Reshaping a nanobody against a RES domain protein

The nanobody covers a mixed surface on a RES domain-containing protein from Chamaesiphon, where charged and aromatic side chains on strands lie beside loops and short helical stretches.

The target sequence is: MIWRICEATFAESAFSGEGARIVGGRWNSKGKRMVYTAEHLSLAILEVFVHLNVPTGERDFFVAIKAEISDDLEIEYMNVDRLPTDWCLSSSKSSLQSLGDEWIDSGRTPILAVPSAIVPQEFNYLINPLHPQFDVLIIHQAQSFNFDARMWK

The starting nanobody is: DVQLVESGGGLVQAGGSLRVSCAASGRTFSDYLMGWFRQAPGKEREFVAAIGSSGGYTYYADSVKGRFTISRDSAKNTVYLQMNSLKPEDTAVYYCAAIAEGAGFYYNQEESVAYWGQGTQVTVSS

Computed backbone of the complex, before any changes:
């Protein structure tokens, strides 16, 4: 199981990679479609939470989307030895983008597991939505998600 | 591609009100959070407000909560920012923004903005 949390506006396009194509991301340059998911719902929550500056507990405006990785989906694992020493820092963003872009352009697997910059012992799963095996991914219907208001005390 | 055109800026006295508008065109008004950033002279551009496409969900910077109201009219592809109880520190160029979800959700960060308007000047005199 893998998880993606997004604002409700993006629910229908959450697995299209369109947002990452337009604005880029930690592991992709602008122009590359990539879907960012987390190994655990708790990790997905942390990935969103560290970037929110406003309380979210009073209204339902996030959704959580679960996806199933069947045994038929090939997963490549990022070799940590390929990462720069300071890869968690924003100064390494261009190096990480180059690694992710190479994987996307290669088309060799539908999924790349990378360490989370927030919890490096856990994985985020990068998905190539243009890979032929993408249609094997089972994407469940988005469900309302609320952060607990006590997270912002 | 999305084109954003702001209007409604101007000069207003402290305590007054002003409404700015942003007309969006192109394929994707419903695909974005729509919002406003502002930039005062010599300062970085900062988030003001954003609104989601279907649920009317709204987000505000702490500095404007209770004074500013964002709304959208889907039929006209237009986003409004009603600014009440204006203060001199609200003086800035106000930019309409179409906010995409990139790698991580940063609706209050410039990096998440896919398209910018040209800006409209709001000046609040003391």
């Amino acid at each position: 199981m893998i998880w993606r949390i997004c604002e409700a506006t993006f629910a229908e396009s959450a697995f299209s990679g369109e947002g990452a194509r337009i604005v880029g991301g930690r592991w992709n340059s602008k122009g590359k479609r990539m879907v960012y998911t987390a190994e655990h719902l708790s990790l997905a929550i942390l990935e969103v939470f560290v970037h929110l500056n406003v309380p979210t507990g009073e209204r339902d405006f996030f959704v959580a989307i679960k996806a199933e990785i069947s045994d038929d989906l090939e997963i490549e694992y990022m070799n940590v030895d390929r990462l720069p020493t300071d890869w968690c820092l924003s100064s390494s963003k261009s190096s990480l983008q180059s690694l992710g872009d190479e994987w996307i352009d290669s088309g060799r697997t539908p999924i790349l597991a990378v360490p989370s910059a927030i919890v490096p012992q856990e994985f985020n799963y990068l998905i190539n939505p243009l890979h032929p095996q993408f249609d094997v991914l089972i994407i469940h219907q988005a469900q309302s998600f609320n952060f607990d208001a006590r997270m912002w005390k | 591609d999305v084109q954003l055109v702001e209007s409604g800026g101007g000069l207003v006295q402290a305590g007054g009100s002003l409404r700015v508008s942003c007309a969006a065109s192109g394929r994707t008004f419903s695909d974005y959070l729509m919002g406003w950033f502002r930039q005062a002279p010599g300062k970085e551009r900062e988030f003001v407000a954003a609104i989601g496409s279907s649920g009317g969900y709204t987000y505000y910077a702490d500095s404007v909560k209770g004074r500013f109201t964002i709304s959208r009219d889907s039929a006209k592809n237009t986003v409004y920012l009603q600014m009440n109880s204006l203060k001199p520190e609200d003086t800035a160029v106000y930019y309409c923004a179409a906010i995409a979800e990139g790698a991580g959700f940063y609706y209050n960060q410039e990096e998440s903005v896919a398209y910018w308007g040209q800006g409209t000047q709001v000046t609040v005199s003391s």

All structures and binding outcomes here come from computation, not experiment. Residues are numbered sequentially along each chain, without an antibody scheme. Changes are always in the binder, and the residues they touch are the target's. Each mutant is compared with its parent, the best design so far.

1. What comes of changing threonine 58 to isoleucine in CDR2 and isoleucine 99 to leucine in CDR3, which only graze Arg59 and Phe10, respectively? Predicted binding is reduced, and the parent stays. Neither new side chain makes much contact, but the binder shifts, trading packing on the target's Ile22 and Cys6 for Asn53 and Val54. The contacts do not clearly explain the decline.

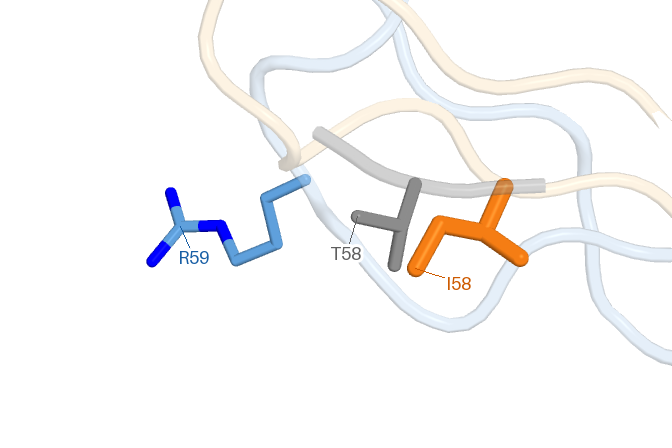
Threonine 58 to isoleucine near the target's Arg59, with the old side chain gray, the new one orange and target residues blue. The close-ups each come from a single predicted structure, whose polar contacts are dashed; a bond that most other predictions lack is treated as absent in the text.

2. How does the binder take tyrosine 57 to asparagine, glycine 104 to methionine and asparagine 108 to phenylalanine? The tyrosine rests on Arg59 and Phe61, the glycine has no lasting contact, and the asparagine brushes His51 and Asn53. Predicted affinity rises, making this the new parent. Binder Asn57 hydrogen-bonds to Glu7, Met104 lies against Arg26 and Tyr36 while its backbone bonds to His51, and Phe108 covers Leu52 and Val54. Burying more nonpolar surface probably helps, though no change can be credited alone.

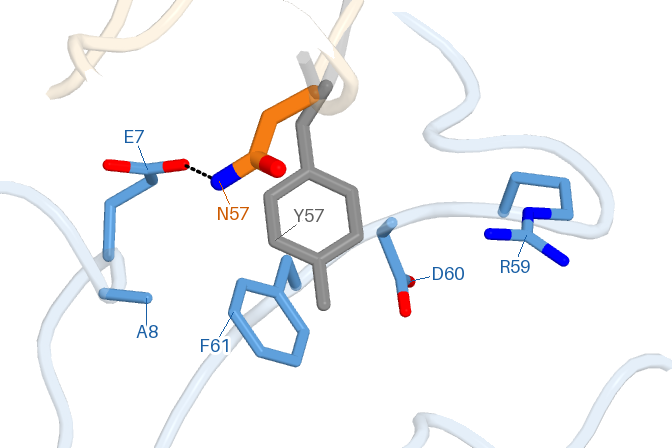
Tyrosine 57 to asparagine, with the target's Glu7, Arg59 and Phe61.

3. What about tyrosine 59 to isoleucine with tyrosine 106 to arginine? The first tyrosine lies against Glu7 and Asp60, hydrogen-bonding to Glu7 and the Phe61 backbone, while the second leans on His51. The pair is predicted to impair binding and is dropped. Binder Ile59 reaches Val54, Glu58 and Phe61 but has no hydroxyl to bond with, and Arg106 brings a positive charge near the target's Arg26. Either could be costly.

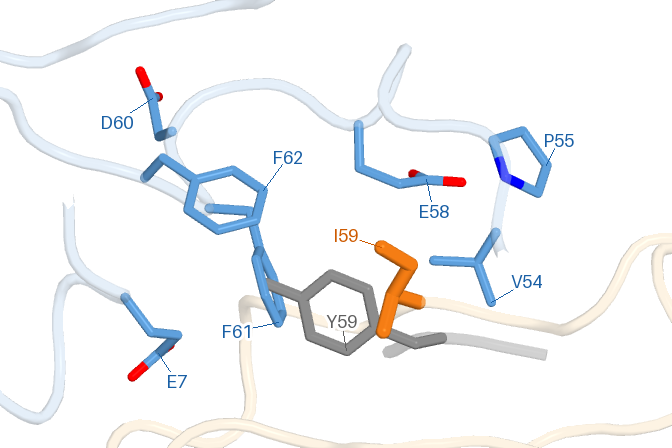
Tyrosine 59 to isoleucine, with the target's Glu7, Val54, Asp60 and Phe61.

4. Does it matter if we change serine 53 to glutamate and tyrosine 106 to leucine? The serine's backbone hydrogen-bonds to Thr9, and the tyrosine sits against His51. Predicted binding is essentially unchanged, so the parent stands. Binder Glu53 only skims Thr9 and Leu106 finds no stable partner, suggesting that neither original contact is essential.

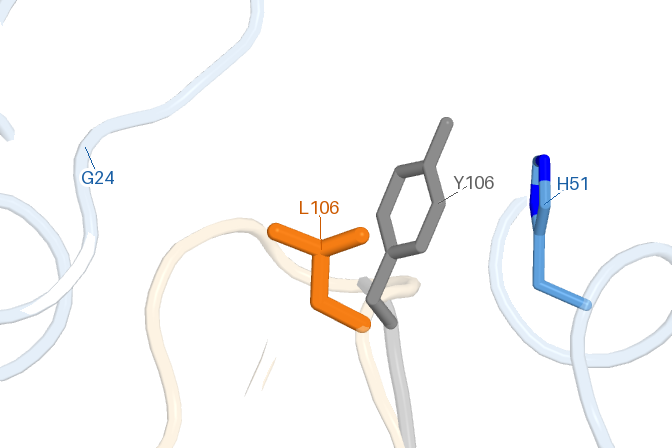
Tyrosine 106 to leucine, near the target's Gly24 and His51.

5. What follows from tyrosine 59 to glutamine and valine 113 to isoleucine? The tyrosine bonds to Glu7 and the Phe61 backbone, whereas the CDR3 valine hardly reaches Val23. Predicted affinity falls sharply, and the parent is kept. Binder Gln59 retains only packing on Phe61, and Asn57 loses its bond to Glu7. With Ile113 still at the margin, the likelier cause is position 59, where a flexible amide may not replace a rigid ring and hydroxyl.

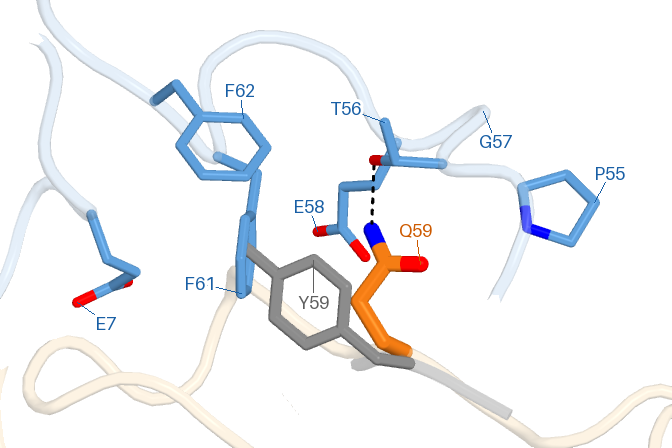
Tyrosine 59 to glutamine, with the target's Glu7, Phe61 and Phe62.

6. How do glycine 52 to leucine, phenylalanine 105 to leucine and tyrosine 106 to glycine fare together? The CDR2 glycine grazes Thr9, the phenylalanine nestles against Tyr36, Thr37, Glu47 and Val48, and the tyrosine meets His51. By the model, this mutant is far less likely to bind, and it is discarded. Binder Leu105 touches Gly25 instead, and Gly106 scarcely reaches His51. Leu52 presses on Glu7, while its CDR2 neighbors lose hydrogen bonds to Glu7 and Thr9. Crowding there is plausible, but the three changes cannot be separated.

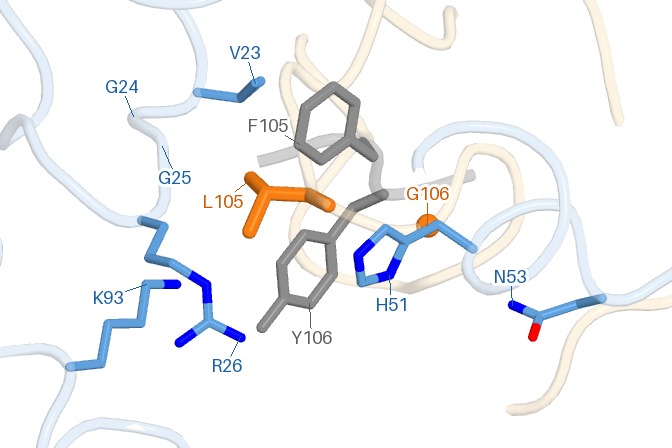
Phenylalanine 105 to leucine and tyrosine 106 to glycine near the target's Gly25, Arg26 and His51, with the old binder laid onto the new pose.

7. What happens with leucine 33 to aspartate, glycine 52 to arginine and valine 113 to isoleucine? The CDR1 leucine packs against Glu7 and Phe10, while the other two lightly touch Thr9 and Val23, respectively. The combination is expected to reduce affinity greatly and is not kept. The model cannot place the binder reliably, so no new contacts can be read. An acid near the target's Glu7 could be repelled, and arginine may not fit where glycine sat.

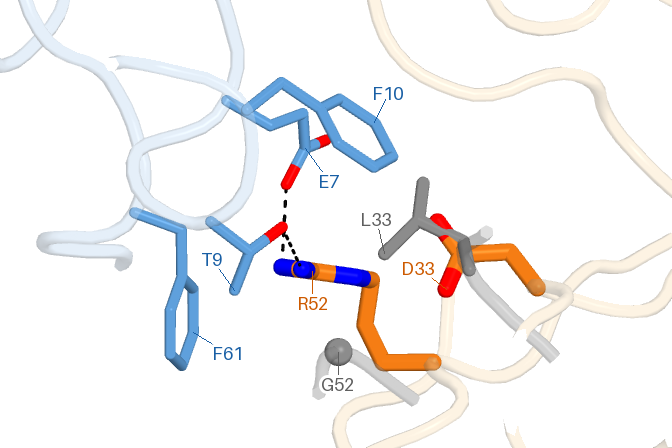
Leucine 33 to aspartate and glycine 52 to arginine, with the target's Glu7, Thr9 and Phe10.

8. What if the aromatic rings are exchanged, tyrosine 106 to histidine and phenylalanine 108 to tryptophan? The tyrosine contacts His51, and the phenylalanine covers Leu52 and Val54. Predicted affinity holds about level, leaving the parent in place. Binder His106 makes no persistent contact, while Trp108 keeps both hydrophobic partners and adds Asn53. That patch seems to accept either large ring.

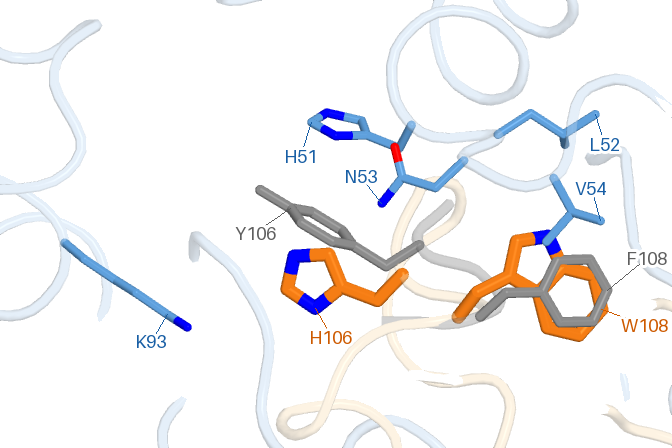
Phenylalanine 108 to tryptophan and tyrosine 106 to histidine, beside the target's His51, Leu52, Asn53 and Val54.

9. What is the effect of tyrosine 107 to histidine with valine 113 to isoleucine? The tyrosine touches Cys6, Glu7, Phe10, Val48, Leu52 and Phe62 and bonds to the Glu7 backbone; the valine just brushes Val23. Predicted binding is reduced, so the parent remains. Binder His107 bonds instead to the backbone of His51, Leu52 and Asn53, and Ile113 has no steady partner. The new bonds apparently cannot repay leaving a largely hydrophobic pocket.

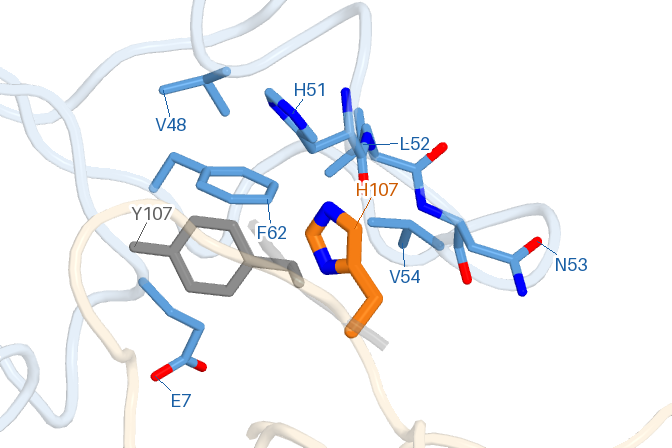
Tyrosine 107 to histidine, with the target's Glu7, His51, Leu52 and Phe62.

10. Where do asparagine 57 to serine and glutamate 101 to aspartate lead? The asparagine bonds to Glu7 and touches Phe61, while the CDR3 glutamate forms a salt bridge with Arg4 and rests on Phe10. They are predicted to improve binding, and this mutant becomes the parent. Both shorter side chains keep those contacts. Binder Ser57 adds Asp60, and Thr58 gains a backbone-to-backbone bond with the target's Arg59. A closer fit may be responsible, though neither change is tested alone.

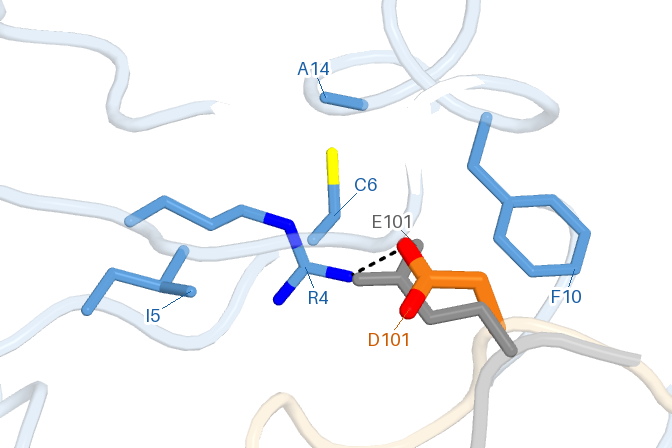
Glutamate 101 to aspartate, with the target's Arg4 and Phe10.

11. How does leucine 33 to valine work out alongside tyrosine 107 to arginine? Both old residues lie against Glu7 and Phe10, and the tyrosine also touches Cys6 and Phe62 and bonds to the Glu7 backbone. The mutant is less likely to bind, by the model, and is set aside. Binder Val33 keeps its partners and adds Thr9, but Arg107 meets only His51. The vacated aromatic pocket is the more probable cause.

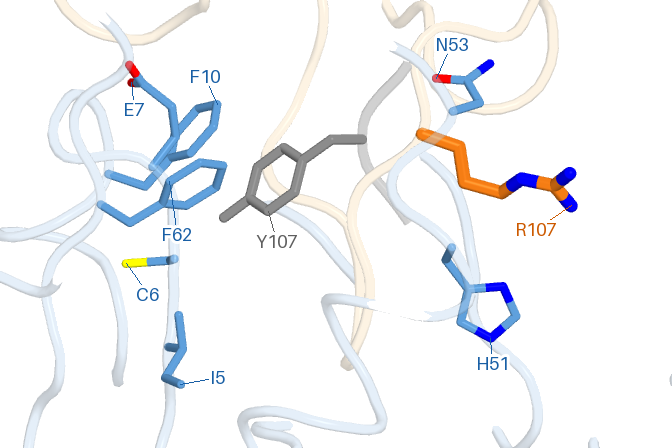
Tyrosine 107 to arginine, with the target's Glu7, Phe10, His51 and Phe62.

12. What do glycine 52 to serine and tyrosine 59 to glycine do? The glycine skims Glu7 and Thr9, and the tyrosine contacts Glu7, Asp60 and Phe62, bonding to Glu7 and the Phe61 backbone. Predicted affinity falls steeply, and the parent is retained. Binder Ser52 adds little, Gly59 has only faint contacts, and Ser57 lets go of Glu7. Removing the tyrosine probably unsettles CDR2, although the serine may contribute.

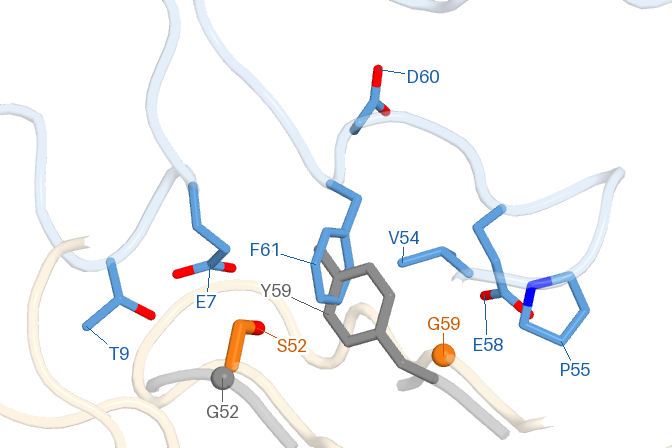
Tyrosine 59 to glycine and glycine 52 to serine, with the target's Glu7, Thr9, Asp60 and Phe61.

13. What results from serine 57 to asparagine with phenylalanine 105 to glycine? The serine bonds to Glu7 and touches Asp60 and Phe61, and the phenylalanine now lies on Glu47 and His51. Predicted binding is improved, and both changes carry forward. Binder Asn57 bonds to both Glu7 and Thr9, while Gly105 only brushes the target and Thr58 and Tyr59 lose their bonds to its backbone. The contacts explain this poorly. Since the reverse change at 57 also accompanied a predicted gain, context may matter, with glycine perhaps letting CDR3 settle.

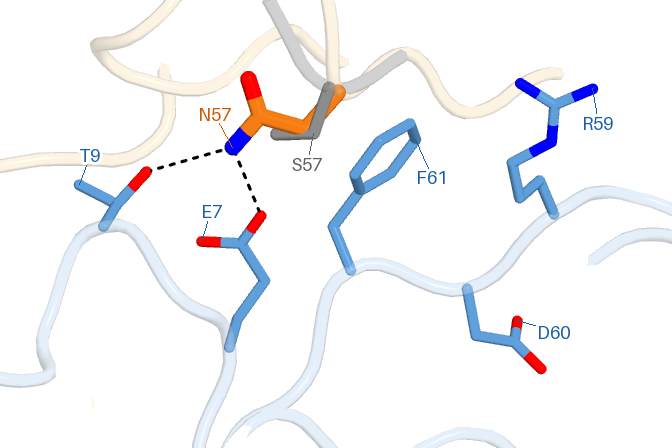
Serine 57 to asparagine, with the target's Glu7, Thr9 and Phe61.

14. What about aspartate 101 to asparagine plus alanine 114 to valine? The aspartate pairs with Arg4 and touches Phe10, while the CDR3 alanine grazes Ile22 and Val23. These changes are expected to reduce affinity and are left behind. Binder Asn101 keeps Phe10 but loses the salt bridge, Met104 slips off Arg4 and Ala44, and Val114 packs against Ile22. The missing negative charge likely outweighs that added packing.

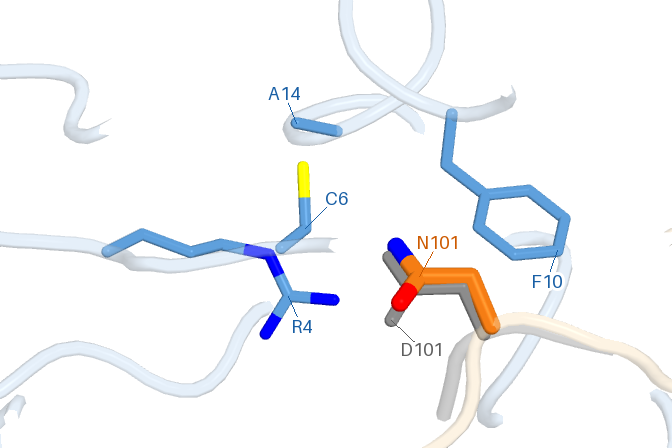
Aspartate 101 to asparagine, with the target's Arg4 and Phe10.

15. How do alanine 103 to valine and tyrosine 107 to leucine compare with the parent? The alanine rests on Tyr36, and the tyrosine contacts Glu7, Phe10 and Phe62 and bonds to the Glu7 backbone. Predicted affinity falls, so neither is adopted. Binder Val103 adds Gly25, while Leu107 keeps Glu7 and Phe10 but loses Phe62 and the hydrogen bond. Hydrophobicity alone seems insufficient at 107.

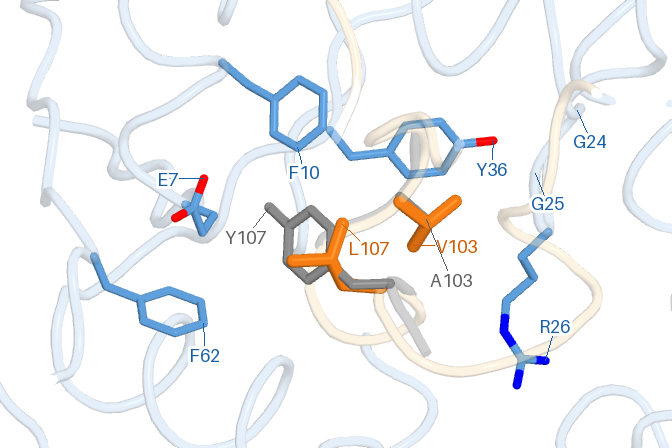
Tyrosine 107 to leucine and alanine 103 to valine, with the target's Glu7, Phe10, Tyr36 and Phe62.

The best design is mutant 13, which has a confidently modelled interface and is predicted to bind far better than the start. It carries tyrosine 57 to asparagine, glutamate 101 to aspartate, glycine 104 to methionine, phenylalanine 105 to glycine and asparagine 108 to phenylalanine.

Its sequence is: DVQLVESGGGLVQAGGSLRVSCAASGRTFSDYLMGWFRQAPGKEREFVAAIGSSGGNTYYADSVKGRFTISRDSAKNTVYLQMNSLKPEDTAVYYCAAIADGAMGYYFQEESVAYWGQGTQVTVSS

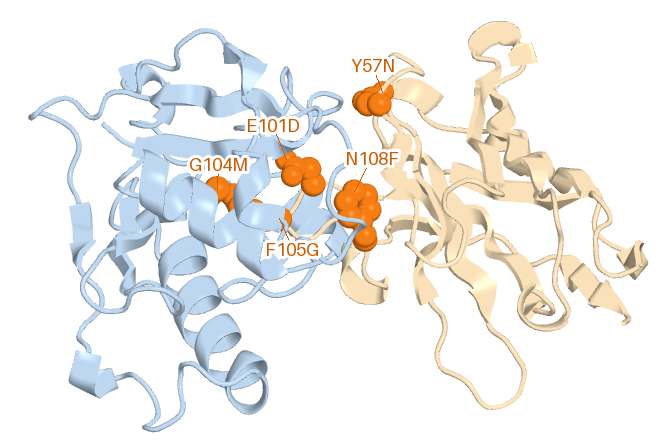
The whole final complex, with the target pale blue, the binder pale orange and side chains that differ from the start as orange spheres.

What does this target want from a binder? The predictions favor tyrosines at binder positions 59 and 107, each combining ring packing with a hydrogen bond to the target's Glu7. They also favor a small polar residue at 57 bonding to Glu7, an acid at 101 facing Arg4, and a nonpolar side chain at 33 against Phe10. In CDR3, the favored design spreads methionine at 104 across Arg4, Thr37, Ala44, Glu47 and Val48, and sets a large aromatic at 108 on Leu52 and Val54. Position 105 needs no ring, and 106 tolerates leucine or histidine.

The predictions argue against replacing tyrosine 59 or 107, neutralizing 101 or enlarging glycine 52 and, more tentatively, against an acid at 33 or a positive charge near the target's Arg26. Because every mutant combines changes, these preferences remain inferences.